# Editing an antibody Fv against a thymidylate kinase-like protein

The target is a thymidylate kinase-like domain-containing protein from Candidatus Roizmanbacteria, possibly a single domain of it.

Target sequence: MTAQQQFLLYTMQFVMDKKMIADRRENGILIADRYFSTTLCYQTLEGIDIKMAVDFAKNFQIEVPDAIFYLNVDPDIAIKRKHGEDKEKNFREKDFDFIRKTHKQYQELVDEQAWCKWVNIDGNKSVDEVTKNIYNKILNLKD

Starting Fv, numbered sequentially along each chain: VH: EVQLQQSGAELVKPGASVKLSCTASGFDIDSYSMHWVKQRPEKGLEWIGRILPLNGVTKYDPKFQDKATITADTSSNTAYLQLSSLTSEDTAVYYCAGSNRGIMVYWGQGTTLTVSS VL: DIQMTQSPASLSASVGETVTITCRASGNTYGFVAWYQQKQGKSPQLLVYNAKDLADGVPSRFSGSGSGTQYSLKINSLQPEDFGSYYCQHDYQAPYTFGGGTKLEIK

Backbone model:
């Protein structure tokens, strides 16, 4: 599939899910693991125009999150967590190339505040510290 | 045809401010990040900062944080660099450049700024 | 912030020679390094991006290489039009700093 075909396919899923998401948000805090944020990163990395992608999401009224928490992990650490350290011996070049490119692309989306609010979280820290940091940031969204 | 057209040379006095412009044709700056780069005579290139015109978000090199203000007007397809409290150290050629997601491929012709007492 | 240290600052060479210019980053740039050529009185022009990818229209006698903190630009069989200044830049995380430049002159 082309990048444009992939963009349409994945974005249609979020358009179809609009009512379910809106209903869940009325009853509390909704946390999603990967949302249109993943489509933004992967498809703009493949050449989809960022203005078009954001405009498409707005025109089809995809539910906009209050914030996206990006877990910023150094590519060297991310590949180690995926494949283990020395036991793998051979990191796949395609896996590392993907990790480094998506890492930079997410950082650009954060820096640009593309589509909605993005919050950078230092993901190099322990699970407990990362969880505490996210929790505190969620509390601060209430103004 | 894609072009970045920069405003003409400026001669200004120390302590003044100046606003340089960079107008794009052949593409919409809304889809790009617009960068500014300084080059003093016989010196290298220095990255000043960039703007995403789509929503106005900027980033600066800390060296220029208090010197430069980058803005954009999407209706005129133009990016701007404002420099304040000018000194002789601000005498340079200033370039604008356009980047589409990781490739800085479009460069303006440069604007010469001379700060003379 | 990542700083780029470029060497040499100046280089004299004859047409037909092969030259190499290097850049060292103060931190890992993960291959997000570009190289620019600037001829006297002209704007910079992109030669290489992503450390090793040639920009459109750039002759194959130019090549980029490197990873981590060490990057190089190689120019095989210099032509008269290759003399000028060369700059590296990282575009990994802002500020996107340039190296100090290399002036390539006819010997």
């Amino acid at each position: 599939m082309t990048a444009q075909q992939q963009f349409l396919l994945y974005t249609m899923q979020f358009v179809m899910d609009k009512k379910m998401i809106a209903d869940r948000r009325e009853n509390g805090i909704l946390i999603a693991d990967r949302y249109f944020s993943t489509t933004l990163c992967y498809q703009t990395l493949e050449g989809i125009d960022i203005k078009m992608a954001v405009d498409f999401a707005k025109n089809f009224q995809i539910e906009v999150p209050d914030a996206i928490f990006y877990l910023n992990v150094d590519p060297d650490i991310a590949i180690k967590r995926k494949h283990g350290e020395d036991k793998e011996k051979n990191f796949r070049e395609k896996d590392f190339d993907f990790i480094r490119k998506t890492h930079k692309q997410y950082q650009e989306l954060v820096d640009e505040q593309a589509w909605c609010k993005w919050v950078n979280i230092d993901g190099n820290k322990s699970v407990d510290e990362v969880t505490k940091n996210i929790y505190n940031k969620i509390l601060n969204l209430k103004d | 045809e894609v072009q970045l057209q920069q405003s003409g040379a400026e001669l200004v006095k120390p302590g003044a401010s100046v606003k340089l412009s960079c107008t794009a044709s052949g593409f919409d700056i809304d889809s790009y990040s617009m960068h500014w780069v300084k080059q003093r005579p016989e010196k290298g290139l220095e990255w000043i900062g960039r703007i995403l015109p789509l929503n106005g978000v900027t980033k600066y090199d800390p060296k220029f944080q208090d010197k430069a203000t980058i803005t954009a007007d999407t209706s005129s397809n133009t990016a701007y660099l404002q420099l304040s409290s000018l000194t002789s150290e601000d005498t340079a050629v200033y370039y604008c450049a356009g980047s589409n997601r990781g490739i800085m491929v479009y460069w303006g012709q440069g604007t010469t700024l001379t700060v003379s007492s | 912030d990542i700083q780029m240290t470029q060497s040499p600052a100046s280089l004299s060479a004859s047409v037909g020679e092969t030259v190499t210019i290097t850049c060292r980053a103060s931190g890992n740039t993960y291959g997000f390094v570009a190289w620019y050529q600037q001829k006297q009185g002209k704007s910079p022009q992109l030669l290489v991006y992503n450390a090793k990818d040639l920009a459109d229209g750039v002759p194959s006698r130019f090549s980029g290489s490197g990873s981590g903190t060490q990057y190089s630009l190689k120019i095989n069989s210099l032509q008269p039009e290759d003399f000028g200044s060369y700059y590296c830049q990282h575009d990994y995380q802002a500020p996107y700093t340039f190296g100090g430049g290399t002036k390539l002159e006819i010997k």

All structures and binding outcomes here are computed predictions, and none has been measured.

## 1. VL Y30L

The Y30L mutant, in CDR-L1, is predicted to bind more weakly than the starting design, our initial template. VL Tyr30 lies against target Pro75, Asp76 and Phe96, and its backbone hydrogen-bonds to target Arg100. With leucine, the complex cannot be modelled reliably. A flat aromatic ring probably covers proline and phenylalanine better than a shorter, branched side chain, and tyrosine stays.

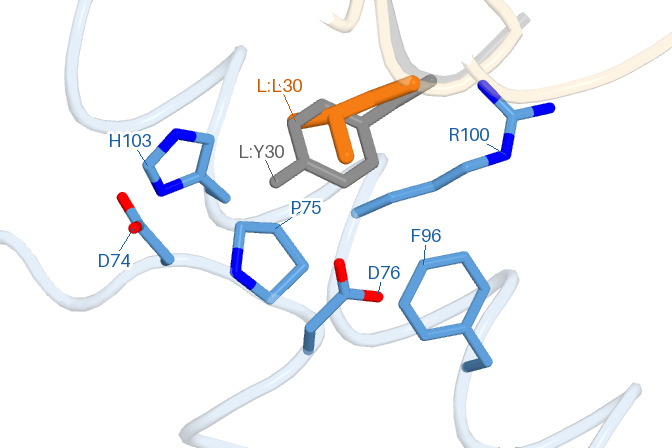
VL Y30L near target Asp74, Pro75, Asp76, Phe96, Arg100 and His103, with the old side chain gray, the new one orange and target residues blue. In every panel, a dashed line is a polar contact in that particular model; only those that persist from model to model count as bonds in the text.

## 2. VH L54I

Predicted affinity falls with L54I in CDR-H2. VH Leu54 rests against target Lys51, whose long hydrocarbon stem can serve as a nonpolar surface. Isoleucine is just as greasy but branches closer to the backbone, which may spoil the fit. The mutant has no dependable binding mode in which to check this, and the template keeps leucine.

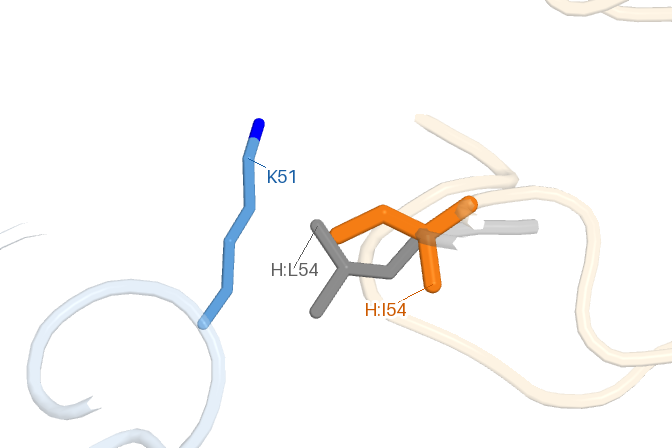
VH L54I beside target Lys51.

## 3. VL F32Y

With F32Y in CDR-L1, the Fv is expected to be a much weaker binder. VL Phe32 sits against target Arg100 and Lys104, whereas the tyrosine version finds no convincing placement. The only addition is a hydroxyl, so I suspect the ring's tip has little room or no partner for a polar group. The edit is dropped.

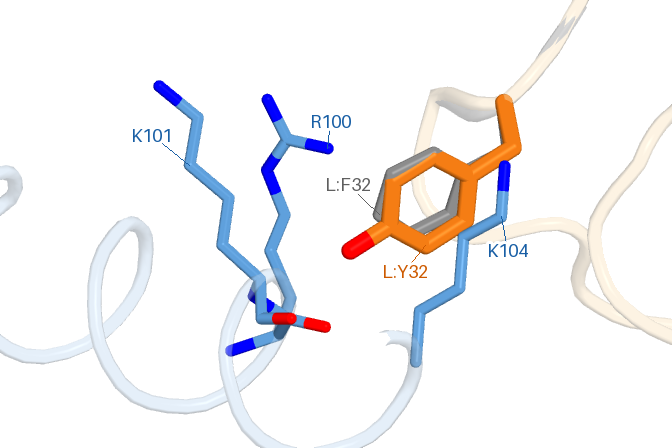
VL F32Y overlaid on the template's pose, with target Arg100, Lys101 and Lys104.

## 4. VL Y92I

Y92I, in CDR-L3, lowers predicted affinity sharply. VL Tyr92 both lies against target His103 and hydrogen-bonds to it. Isoleucine offers neither a ring nor a polar side-chain group, and the mutant's position on the target becomes uncertain. Either loss could matter, and the template retains tyrosine.

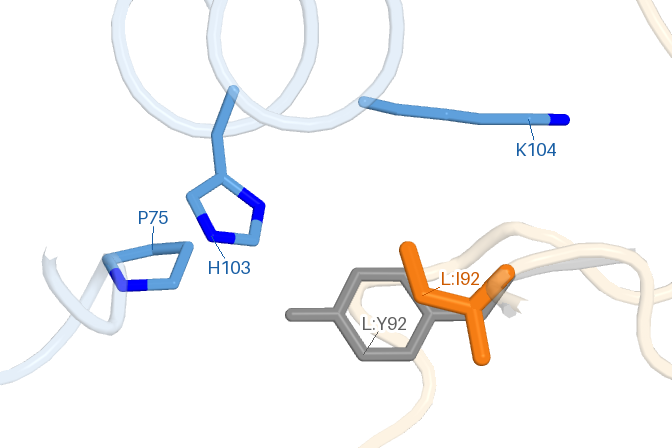
VL Y92I placed on the template's pose, near target Pro75, His103 and Lys104.

## 5. VL Q93H

Next door in CDR-L3, Q93H leaves predicted affinity essentially unchanged. VL Gln93 only grazes target Gln107, and histidine does the same. Such a marginal contact apparently accepts either polar side chain, so glutamine remains.

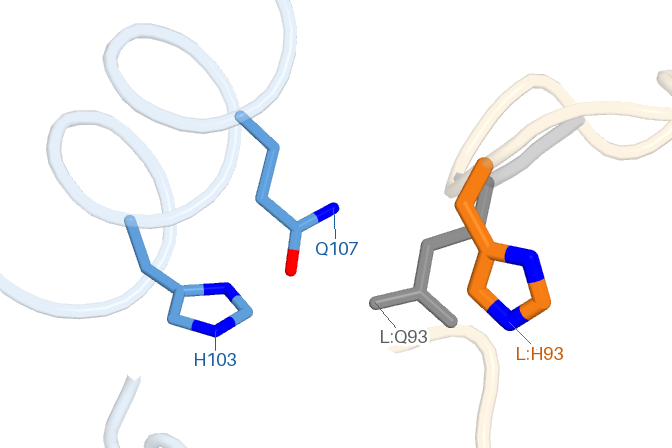
VL Q93H with target His103 and Gln107.

## 6. VL A94L

The A94L mutant, also in CDR-L3, is predicted to bind much more tightly. VL Ala94 makes no consistent contact with the target, but leucine reaches far enough to lean on target Asp111. Aspartate is no obvious partner for leucine, so the benefit may come from filling a gap rather than matching chemistry.

Other contacts shift too. VH Ser33 gains a hydrogen bond to target Glu112, and VL Tyr92 gains a backbone hydrogen bond to target Gln107, while VH Arg50 loses its salt bridge to target Asp111. The improvement may owe something to this wider resettling. This mutant becomes the template.

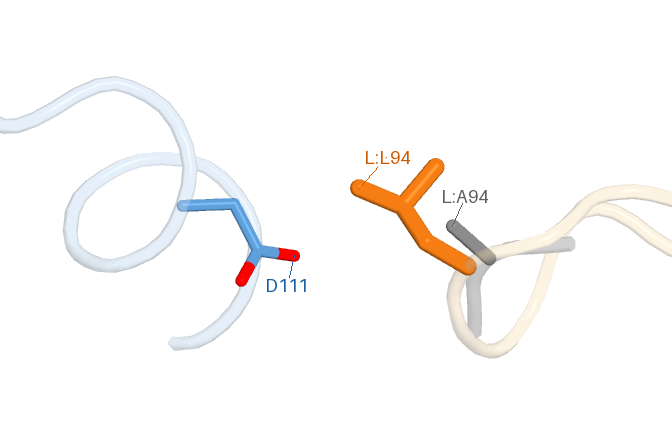
VL A94L beside target Asp111.

## 7. VH L52K

Predicted affinity drops steeply with L52K in CDR-H2. VH Leu52 lies against target Glu112, so a lysine might look like a ready salt bridge, yet no trustworthy complex emerges. The position probably needs nonpolar bulk, and a charge is costly to shield from water unless it is paired precisely. Lysine is not carried forward.

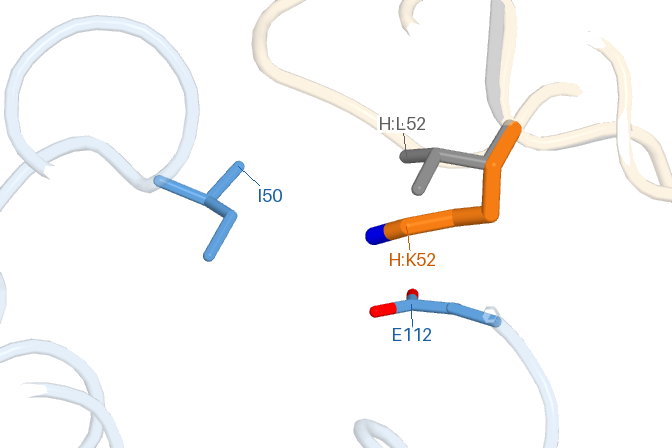
VH L52K superposed on the template's pose, with target Ile50 and Glu112.

## 8. VL Y96M

Y96M in CDR-L3 is expected to make a far weaker binder. VL Tyr96 hydrogen-bonds to target Glu108, a carboxylate well suited to a phenolic hydroxyl. Methionine cannot donate that bond and lacks the ring's rigidity, which may be why the model no longer settles on a pose. Tyrosine is kept.

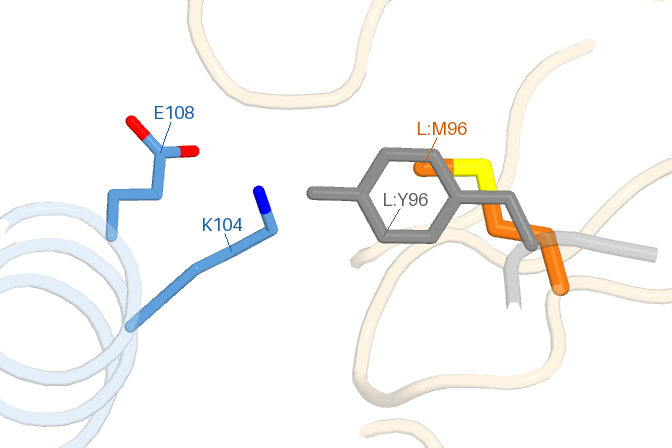
VL Y96M near target Lys104 and Glu108.

## 9. VH G102H

The Fv carrying G102H in CDR-H3 is predicted to bind much more weakly. VH Gly102 just brushes target Lys104 and Glu108, and with histidine the docking is unreliable. A light contact need not mean spare room: the ring may crowd the target helix, or the loop may need glycine's backbone freedom. The template is unchanged.

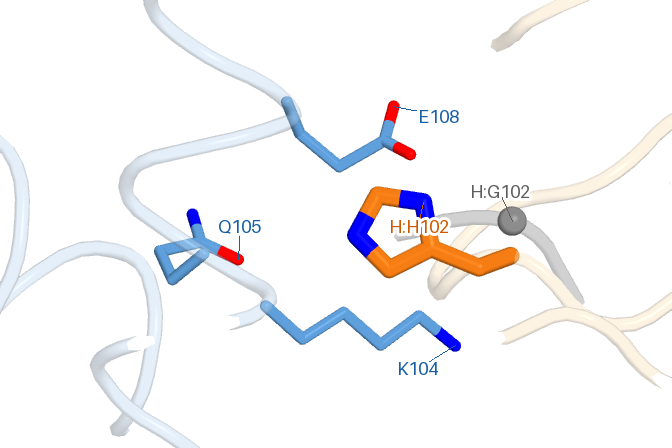
VH G102H with target Lys104, Gln105 and Glu108.

## 10. VL N28R

A large fall in predicted affinity follows N28R in CDR-L1. VL Asn28 hydrogen-bonds to target Asp76 in the starting design but scarcely reaches it in the current template. Arginine could in principle pair with that aspartate, yet the mutant gives no credible pose. The contacts do not explain so large a loss, and asparagine stays.

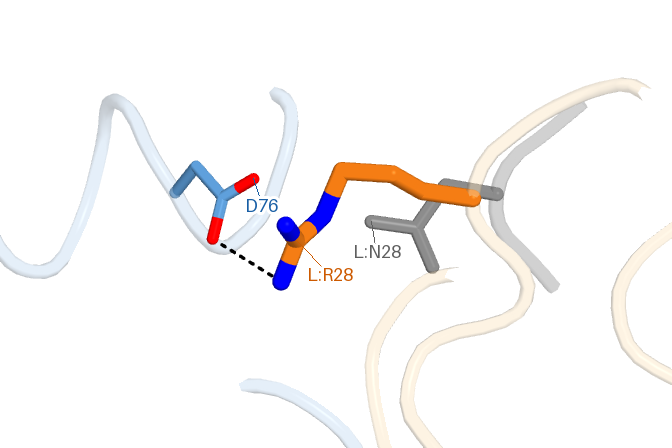
VL N28R beside target Asp76.

## 11. VH R101P

With R101P in CDR-H3, the Fv is predicted to bind far more weakly. VH Arg101 makes a backbone hydrogen bond to target Lys104, and the proline mutant cannot be placed with confidence. Proline restricts the backbone, lacks an amide hydrogen and removes the long cationic side chain, any of which could be responsible. The edit is discarded.

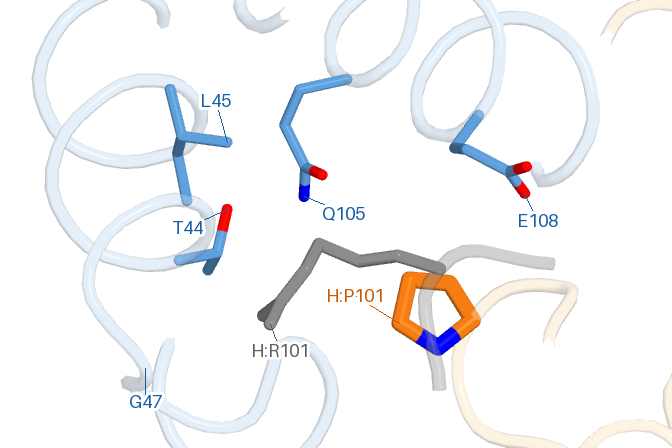
VH R101P with target Thr44, Leu45, Gly47, Gln105 and Glu108.

## 12. VH L52F

Predicted affinity rises with L52F in CDR-H2. Where VH Leu52 touches target Glu112, phenylalanine keeps that contact and extends to target Ile50 and Ala114. The hydrogen bond from VH Ser33 to target Glu112 disappears, but the added nonpolar contact seems to outweigh it. Together with L52K, this suggests a hydrophobic patch beside the glutamate that rewards coverage over charge. The mutant, carrying VL A94L as well, becomes the template.

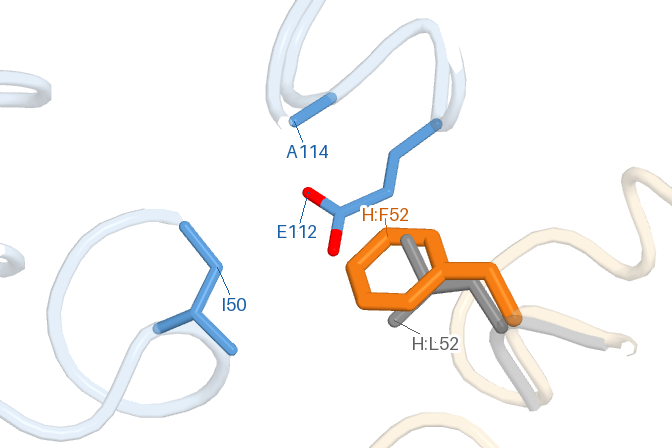
VH L52F with target Ile50, Glu112 and Ala114.

## 13. VH R50K

R50K in CDR-H2 makes no appreciable difference to predicted affinity. VH Arg50 forms a salt bridge with target Glu108, and lysine preserves it. The positive charge seems to matter more than the group that carries it, although no neutral residue is tested. The template keeps arginine.

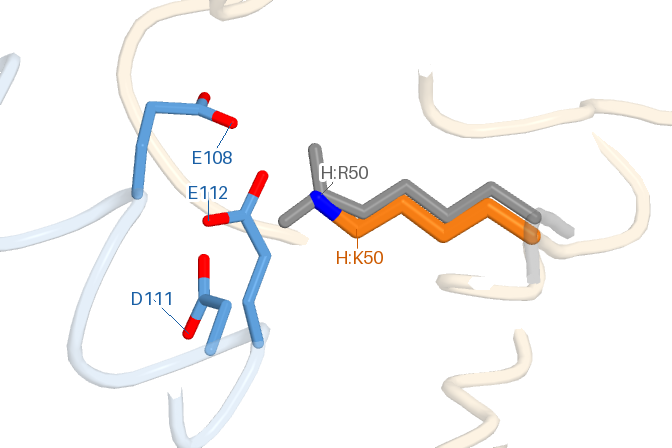
VH R50K near target Glu108, Asp111 and Glu112.

## 14. VH L54E

The L54E mutant in CDR-H2 is expected to be a weaker binder. In this template VH Leu54 nestles against target Lys51 and Val54, and glutamate trades both for a salt bridge to target Lys58. Elsewhere, hydrogen bonds return between VH Ser33 and target Glu112 and between VL Asn28 and target Asp76, while VL Phe32 loses contact with target Lys101.

The new polar contacts apparently do not repay the lost packing. Since isoleucine also does worse here, leucine's shape probably counts alongside its hydrophobicity, and it stays.

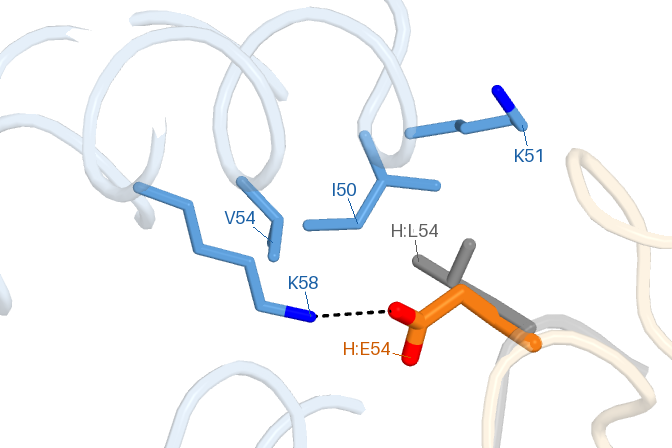
VH L54E with target Ile50, Lys51, Val54 and Lys58.

## 15. VH D30T

Predicted affinity holds about level with D30T in CDR-H1. VH Asp30 rests against target Lys51 without forming a salt bridge, and threonine makes the same contact. The negative charge therefore appears to contribute little, and the edit is not adopted.

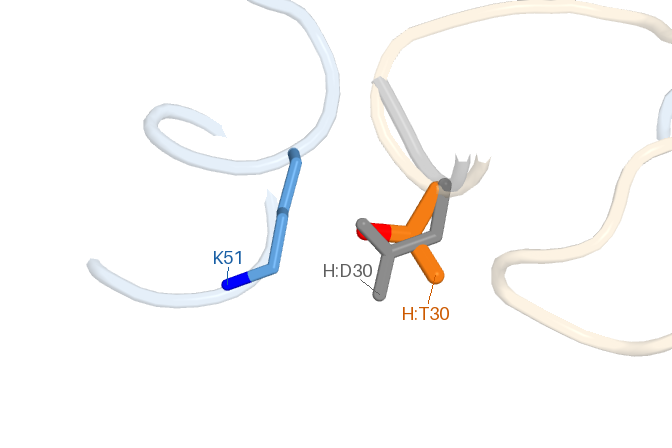
VH D30T beside target Lys51.

## The resulting design

The best design combines VL A94L and VH L52F. It has a confidently modelled interface and is predicted to bind much more tightly than the starting Fv.

Its sequence: VH: EVQLQQSGAELVKPGASVKLSCTASGFDIDSYSMHWVKQRPEKGLEWIGRIFPLNGVTKYDPKFQDKATITADTSSNTAYLQLSSLTSEDTAVYYCAGSNRGIMVYWGQGTTLTVSS VL: DIQMTQSPASLSASVGETVTITCRASGNTYGFVAWYQQKQGKSPQLLVYNAKDLADGVPSRFSGSGSGTQYSLKINSLQPEDFGSYYCQHDYQLPYTFGGGTKLEIK

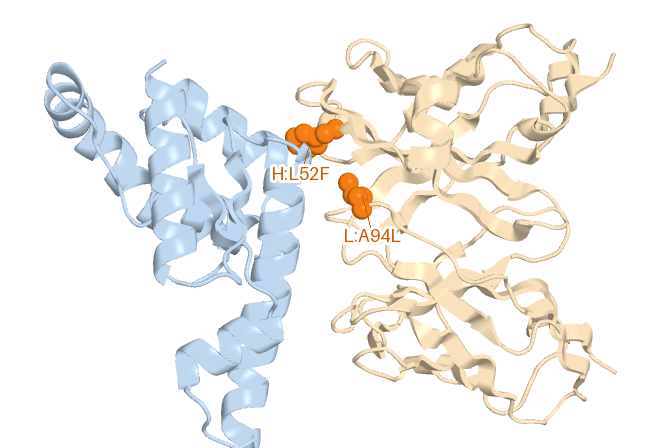
The whole complex, with the target pale blue, the Fv pale orange and the side chains that differ from the start as orange spheres.

## What this target wants

On VL, the predictions favor keeping the aromatics: Tyr30 over target Pro75 and Phe96, Phe32 against target Arg100 and Lys104, Tyr92 on target His103, and Tyr96 bonded to target Glu108. They also favor leucine over alanine at VL 94, where it reaches target Asp111.

On VH, they favor nonpolar packing from CDR-H2, with Phe52 spanning target Ile50, Glu112 and Ala114, and Leu54 against target Lys51 and Val54. Either arginine or lysine serves at VH 50, opposite target Glu108. CDR-H3 is best left with Gly102 and Arg101, the latter touching target Gln105 and forming a salt bridge with target Glu112 in the final model.

Other modelled contacts go untested, including VL Asp91 with target Lys104, VL Asn50 with target Arg100, VH Ser31 with target Asp49, and VH Asn55 with the backbone of target Glu112 and Gln113. VH 30 and VL 93 each tolerate the polar swap tried.

The predictions argue against adding a charge merely because an opposite one is nearby, as at VH 52, VH 54 and VL 28. They also disfavor proline at VH 101, histidine at VH 102, and even the conservative swaps VL F32Y and VH L54I. The predicted gains come from larger hydrophobic side chains that reach uncovered target surface while leaving the aromatic contacts in place.